# Substitutions in a nanobody directed at a head-tail adaptor protein

The nanobody covered a surface of β-strands and neighbouring loops on its target, a head-tail adaptor protein from Hyphomicrobiales. This surface offered aliphatic side chains, acidic groups and backbone atoms available for hydrogen bonding. Nothing was measured in the laboratory: the structures were computed, and each effect was judged from the modelled interface.

Target sequence: MSGIGALRHRLTHQTPLEVPDGAGGVARSFISVDMLWGAVEEVSTAYGLGEDRPRAARVLRVTVRAPNTIAAGDRLIHAGRVLAVESIIDADGRGRFHRIRCSEEQA

Starting nanobody sequence: EVQLVESGGGVVQPGGSLRLSCAASGFTFSDSALYWYRQAAGIERELIASILSSGSPDYVKSVKGRFTISRDNSENTMYLQMNSLRAEDTGLYYCAKLNYRDLYYRSRSELDAFYWGQGTLVTVSS

The two are predicted to dock like this:
Amino acid sequence: MSGIGALRHRLTHQTPLEVPDGAGGVARSFISVDMLWGAVEEVSTAYGLGEDRPRAARVLRVTVRAPNTIAAGDRLIHAGRVLAVESIIDADGRGRFHRIRCSEEQA
Amino acid sequence: EVQLVESGGGVVQPGGSLRLSCAASGFTFSDSALYWYRQAAGIERELIASILSSGSPDYVKSVKGRFTISRDNSENTMYLQMNSLRAEDTGLYYCAKLNYRDLYYRSRSELDAFYWGQGTLVTVSS
């Protein structure tokens, strides 16, 4: 298992909140809640969405230390890029690391 | 037992400066992100600045360059240095701390997602 040096990417964890929209309703906004160090690797799409979807979507795997409060629906900001958190698993089976599947949609 | 107590508000002329403090207790201060909100009459509270446990700050556009958020983990205190104050900065200033239990539930309103102080009034007038 990689040591602290392998978790060298700075990540900002953001969580969604409902904020007033000024018209009597609510909008969803994201606030920054923590900074973590992580390993970030690009992963080939597992679903074979080749020619059916002209939009490019990058799938990334992010590894961070546990404990943390990251959950599906959150964001991780990496070098100005927004990574949407899709799922989290216990990477080592002993609760020391989480492996996080993220997606980044190209504009 | 989370307590947040703001102080330092007052009346100041346009162009003036104030320093707000938020004294905190009842939680591990050094592990927590902290936030300043303000509320002008007739509008909802708005986030104006945040500071993560790492010390990393962020600001909304309307205050960036004029306000500086900081923290002193040895005194369990967050600060907001406000320079070049304008009439539009008038309002009740709150410090806030995320309720980490409510982060698990996601998509909560701001009022429910934070512990709040009582606020300190800042009035910018001629």

Residues were numbered sequentially along each chain, without an antibody numbering scheme. All three of the binder's complementarity-determining loops (CDRs) met the target at the start. CDR1 and CDR2 lay against the target strand from Ile31 to Asp34. CDR3 touched that strand too, and reached target Leu17 to Val19, Thr69, Ala71 and Asp74. Each trial altered the running best, which was initially the starting nanobody.

## 1. Tyr35 to Phe and Tyr100 to Ser

Introducing Tyr35 to Phe and Tyr100 to Ser gave a large decline in predicted binding. In CDR1, Tyr35 had rested on target Ile31 and hydrogen-bonded to the backbone of target Ser32, while Tyr100 in CDR3 only grazed target Val33 and Thr69. Phenylalanine lacks the hydroxyl for that bond, but the variant could not be placed reliably, and neither substitution could be blamed alone.

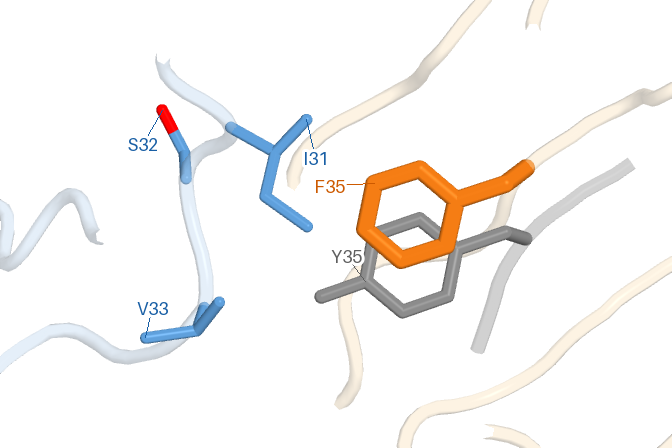
Tyr35 to Phe, with the old side chain gray, the new one orange, and target Ile31, Ser32 and Val33 blue. These views use one predicted model apiece and draw its polar contacts as dashes; the discussion ignores those that don't recur across predictions.

## 2. Arg108 to Lys and Glu110 to Thr

In the modelled complex, Arg108 to Lys with Glu110 to Thr was roughly affinity-neutral. Both CDR3 positions kept their backbone hydrogen bonds to the backbone of target Glu18, although position 110 lost its packing against target Val19. Such bonds require no particular side chain, which may explain the tolerance.

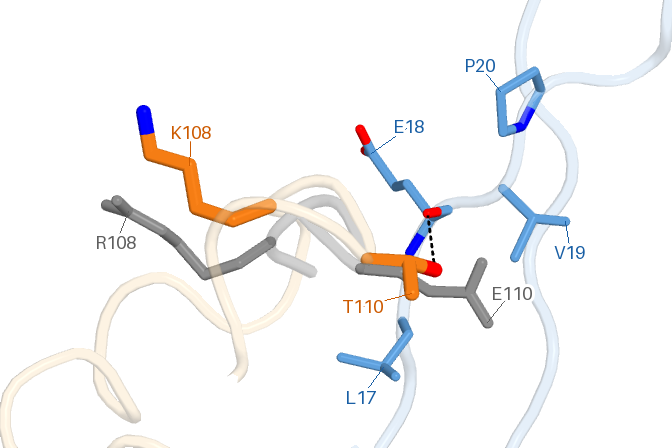
Arg108 to Lys and Glu110 to Thr beside target Leu17 through Pro20.

## 3. Arg108 to His

The prediction for Arg108 to His amounted to a neutral change. Histidine is shorter and mostly uncharged, yet it preserved the main-chain bond to target Glu18, suggesting that arginine's charge contributed little here.

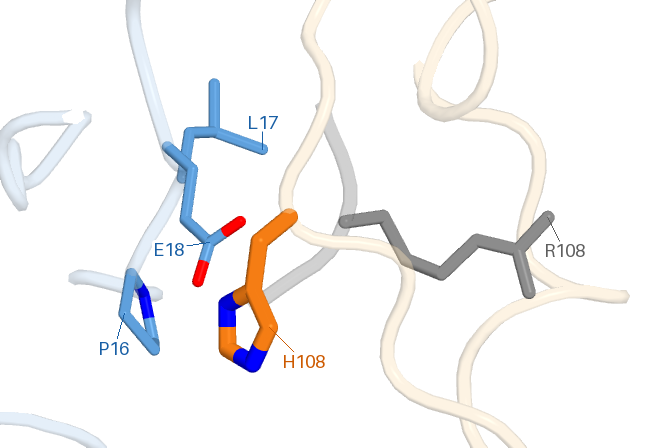
Arg108 to His beside target Pro16, Leu17 and Glu18.

## 4. Tyr35 to Met and Ser107 to Asp

Tyr35 to Met with Ser107 to Asp made predicted binding much weaker, and no dependable complex emerged. Methionine could supply neither tyrosine's ring against target Ile31 nor its bond to target Ser32. Ser107 in CDR3 had brushed target Pro16, Glu18 and Arg28, so aspartate may also have brought like charges together near that glutamate.

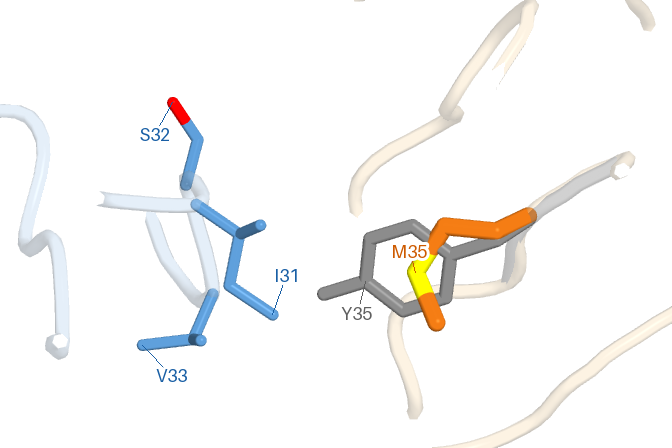
Tyr35 to Met, overlaid on the earlier design's pose, with target Ile31, Ser32 and Val33.

## 5. Asp58 to Glu

The predicted affinity of the Asp58 to Glu variant appeared higher than that of the running best. Asp58 in CDR2 had made no stable target contact, whereas glutamate hydrogen-bonded to target Ser32, probably because its extra methylene supplied the reach. Although binder Arg106 lost its packing against target Ala71, the substitution was carried forward.

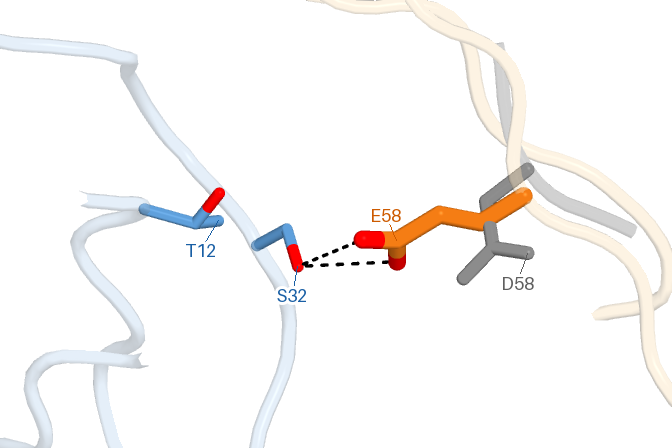
Asp58 to Glu near target Thr12 and Ser32.

## 6. Arg108 to Lys and Ser109 to Asn

Introducing Arg108 to Lys and Ser109 to Asn produced no real shift in predicted binding. Lysine kept the backbone bond to target Glu18 and added a hydrogen bond to target Thr15 and packing against Pro16 and Leu17, without evident benefit. Binder position 109 remained at the fringe of target Glu18.

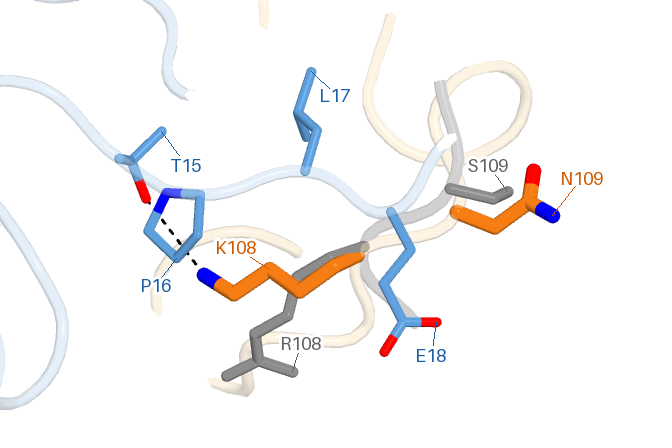
Arg108 to Lys and Ser109 to Asn beside target Thr15 through Glu18.

## 7. Arg108 to Lys

For the modelled complex, Arg108 to Lys alone was an affinity-neutral substitution. Both residues are long and positive, and each engaged the target only through the backbone bond to Glu18. The running best kept its arginine.

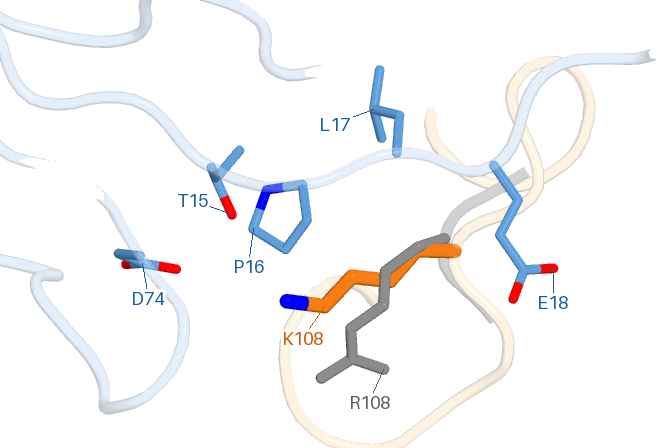
Arg108 to Lys with target Thr15 through Glu18 and Asp74.

## 8. Leu103 to Phe

In summary, Leu103 to Phe was predicted to be neutral. This CDR3 leucine had leaned on target Thr15, whereas the larger ring found no lasting partner. The lost contact apparently mattered little.

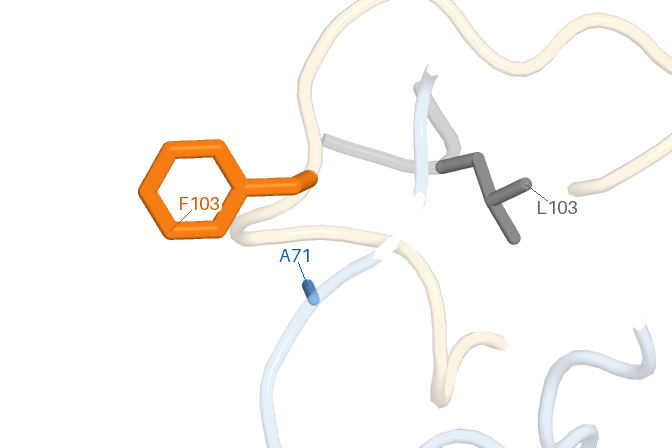
Leu103 to Phe near target Ala71, with the old binder overlaid on the new pose.

## 9. Tyr100 to Leu and Tyr104 to Arg

Tyr100 to Leu with Tyr104 to Arg made predicted binding stronger. Tyr100 had only skimmed target Val33, but Leu100 packed against target Thr69, taking over from Tyr104, while Arg104 held no steady contact. In CDR2, Ser53 gained hydrogen bonds to target Asp34, and Leu52 lost contact with target Val33. The benefit may have come from this wider resettling. Both substitutions were carried forward, their separate contributions unknown.

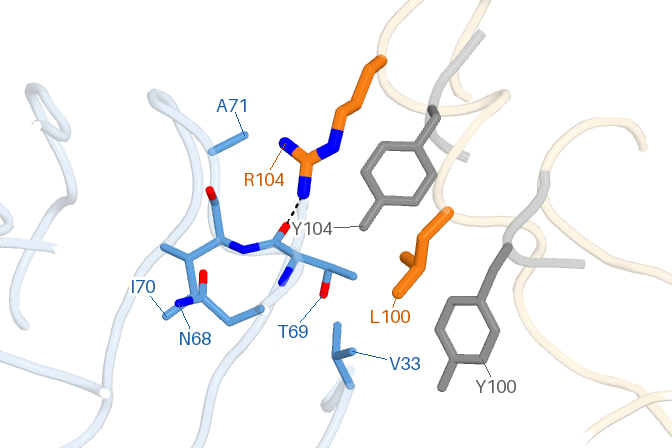
Tyr100 to Leu and Tyr104 to Arg with target Val33 and Asn68 through Ala71.

## 10. Glu58 to Lys and Arg104 to Pro

Compared with the running best, the variant combining Glu58 to Lys and Arg104 to Pro had seemingly lower modelled affinity. Lys58 scarcely reached target Ser32, losing glutamate's hydrogen bond. Position 104 lacked a stable contact before and after, but proline could have constrained CDR3, so either substitution might have been responsible.

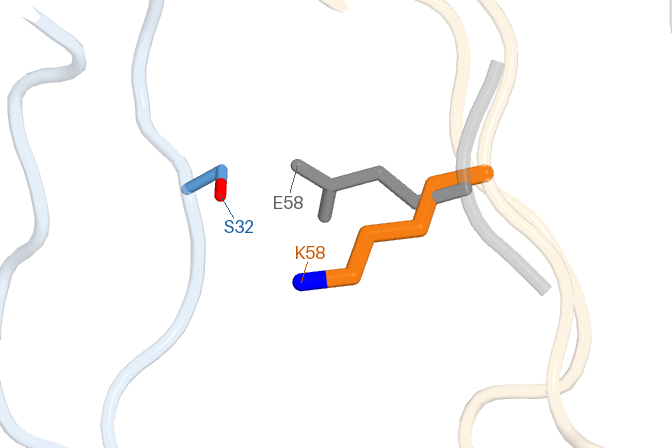
Glu58 to Lys beside target Ser32.

## 11. Tyr35 to Phe

Introducing Tyr35 to Phe alone brought a decline in predicted binding. The ring still rested on target Ile31, but the bond to the target Ser32 backbone disappeared. Nearby packing rearranged, and binder Ser53 lost its bonds to target Asp34. Because only a hydroxyl had been removed, that group probably helped position the binder along the strand.

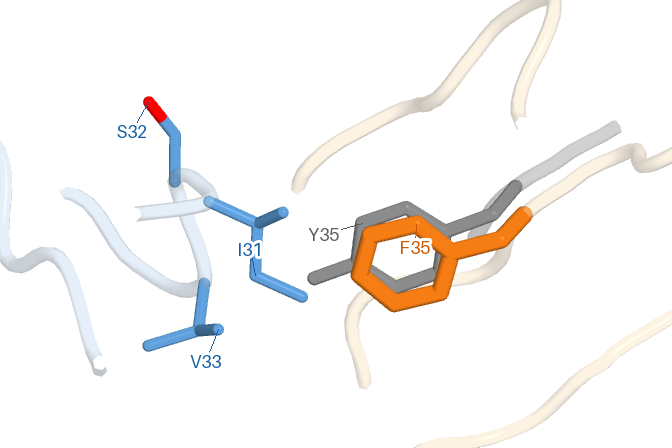
Tyr35 to Phe beside target Ile31, Ser32 and Val33.

## 12. Arg108 to Lys and Glu110 to Leu

In the computed complex, Arg108 to Lys with Glu110 to Leu was about affinity-neutral. Lys108 gave up arginine's contacts with target Thr15 and Pro16, but packed against target Glu18 and kept the backbone bond there. Leu110 lost both its backbone bond to target Glu18 and its packing against Val19. Among other shifts, a new salt bridge between binder Arg104 and target Asp74 may have compensated.

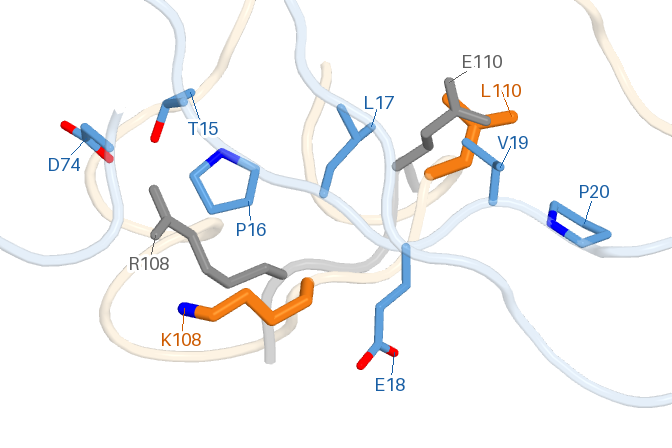
Arg108 to Lys and Glu110 to Leu with target Thr15 through Pro20 and Asp74.

## 13. Ala113 to Leu

The prediction for Ala113 to Leu amounted to a setback. Both side chains at this CDR3 position touched target Leu17, but with leucine, binder Glu110 lost its backbone bond to target Glu18. The added bulk may have nudged the loop away from that strand.

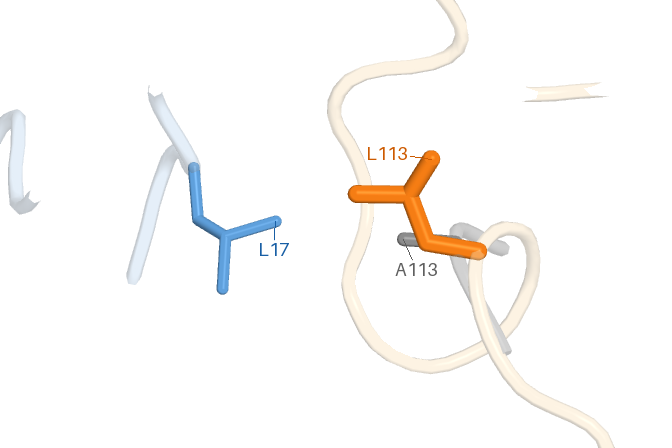
Ala113 to Leu beside target Leu17.

## 14. Leu52 to Arg

Leu52 to Arg made predicted binding far weaker. Leu52 in CDR2 had lain against target Ser32 and Asp34, and the variant had no reliable bound arrangement. A long, charged side chain probably fitted poorly there, despite the acidic neighbour.

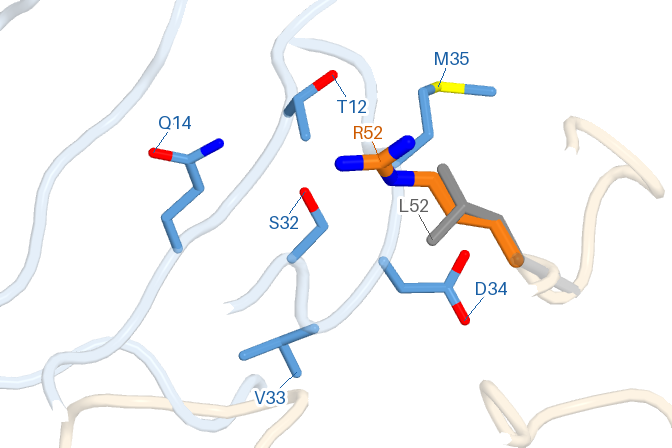
Leu52 to Arg, overlaid on the earlier design's pose, with target Thr12, Gln14 and Ser32 through Met35.

## 15. Phe29 to Val and Arg108 to Lys

With Phe29 to Val and Arg108 to Lys, predicted affinity appeared higher than that of the running best. Position 29 in CDR1 had no steady target contact in either form. Lys108 again dropped the contacts with target Thr15 and Pro16 while holding Glu18. Binder Ala33 and Leu52 gained packing against target Val33, and binder Ser53 exchanged its bonds to target Asp34 for a backbone bond to that valine.

Lysine alone had been neutral in trial 7, hinting at an indirect effect of Val29, but that trial used a different background and could not settle the credit. Both substitutions were carried forward.

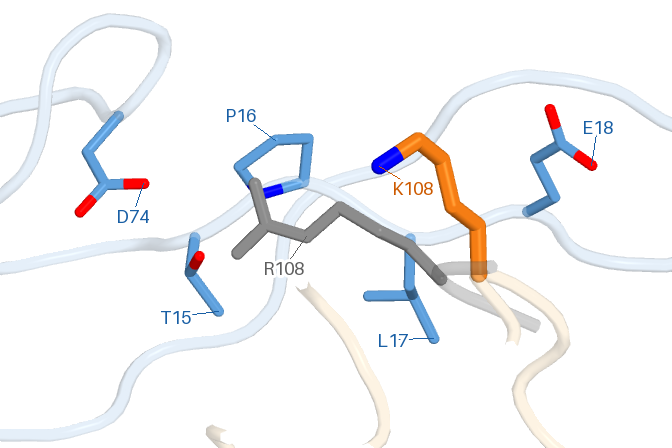
Arg108 to Lys near target Thr15 through Glu18 and Asp74.

## 16. Leu52 to Asn and Ser54 to Trp

Introducing Leu52 to Asn and Ser54 to Trp caused a steep decline in predicted binding, leaving the binder's placement uncertain. Leu52 had covered target Ser32 through Asp34, while Ser54 had bonded through its backbone to target Asp34 and touched Met35. Lost hydrophobic packing, crowding by tryptophan, or both could have dislodged CDR2.

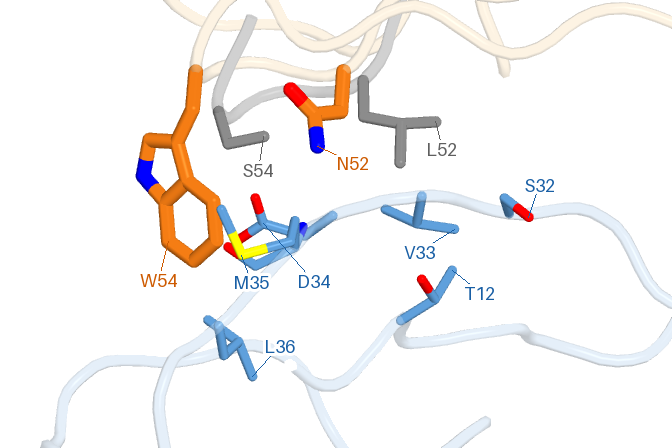
Leu52 to Asn and Ser54 to Trp, overlaid on the earlier design's pose, with target Thr12 and Ser32 through Leu36.

## 17. Glu110 to Leu

In the modelled complex, Glu110 to Leu was affinity-reducing. Leucine kept the backbone bond to target Glu18 but lost packing against Leu17 and Val19, and binder Ser53 traded its bonds to target Val33 for one to Asp34. The local losses did not fully explain the result, since contact with target Val19 had also vanished in the neutral trials 2 and 12.

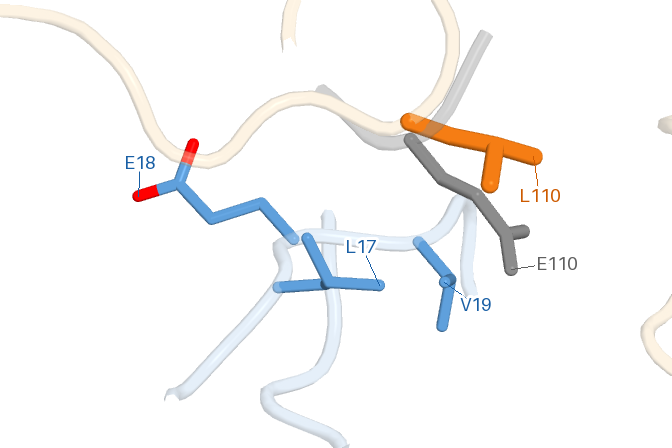
Glu110 to Leu beside target Leu17, Glu18 and Val19.

## Resulting design and interface preferences

The overall best design arose in trial 15 and was predicted to bind far better than the start. It carried Phe29 to Val, Asp58 to Glu, Tyr100 to Leu, Tyr104 to Arg and Arg108 to Lys.

Final nanobody sequence: EVQLVESGGGVVQPGGSLRLSCAASGFTVSDSALYWYRQAAGIERELIASILSSGSPEYVKSVKGRFTISRDNSENTMYLQMNSLRAEDTGLYYCAKLNLRDLRYRSKSELDAFYWGQGTLVTVSS

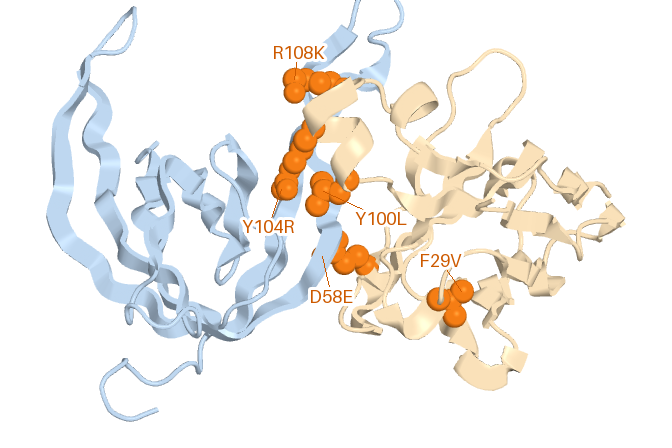
The final complex, with the target pale blue, the binder pale orange and the side chains that differ from the start as orange spheres.

The predictions favored a close fit along target Ile31 to Met35. On the binder, this meant tyrosine at 35 for packing and hydrogen bonding, hydrophobic leucine at 52, and glutamate at 58, long enough to reach target Ser32. Small serines at 53 and 54 added backbone hydrogen bonds.

In the final CDR3, Leu100 packed against target Thr15 and Thr69, and Arg104 formed a salt bridge with target Asp74, although these two were only introduced together. Binder positions 108 and 110 held target Glu18 through their backbones. Position 108 accepted arginine, lysine or histidine, whereas 110 favored glutamate over leucine in the final background.

The predictions argued against removing the hydroxyl at binder position 35, placing arginine at 52 or enlarging Ala113 to leucine. Lysine at 58, proline at 104, asparagine at 52 and tryptophan at 54 also warranted caution, though each was tested only alongside another substitution.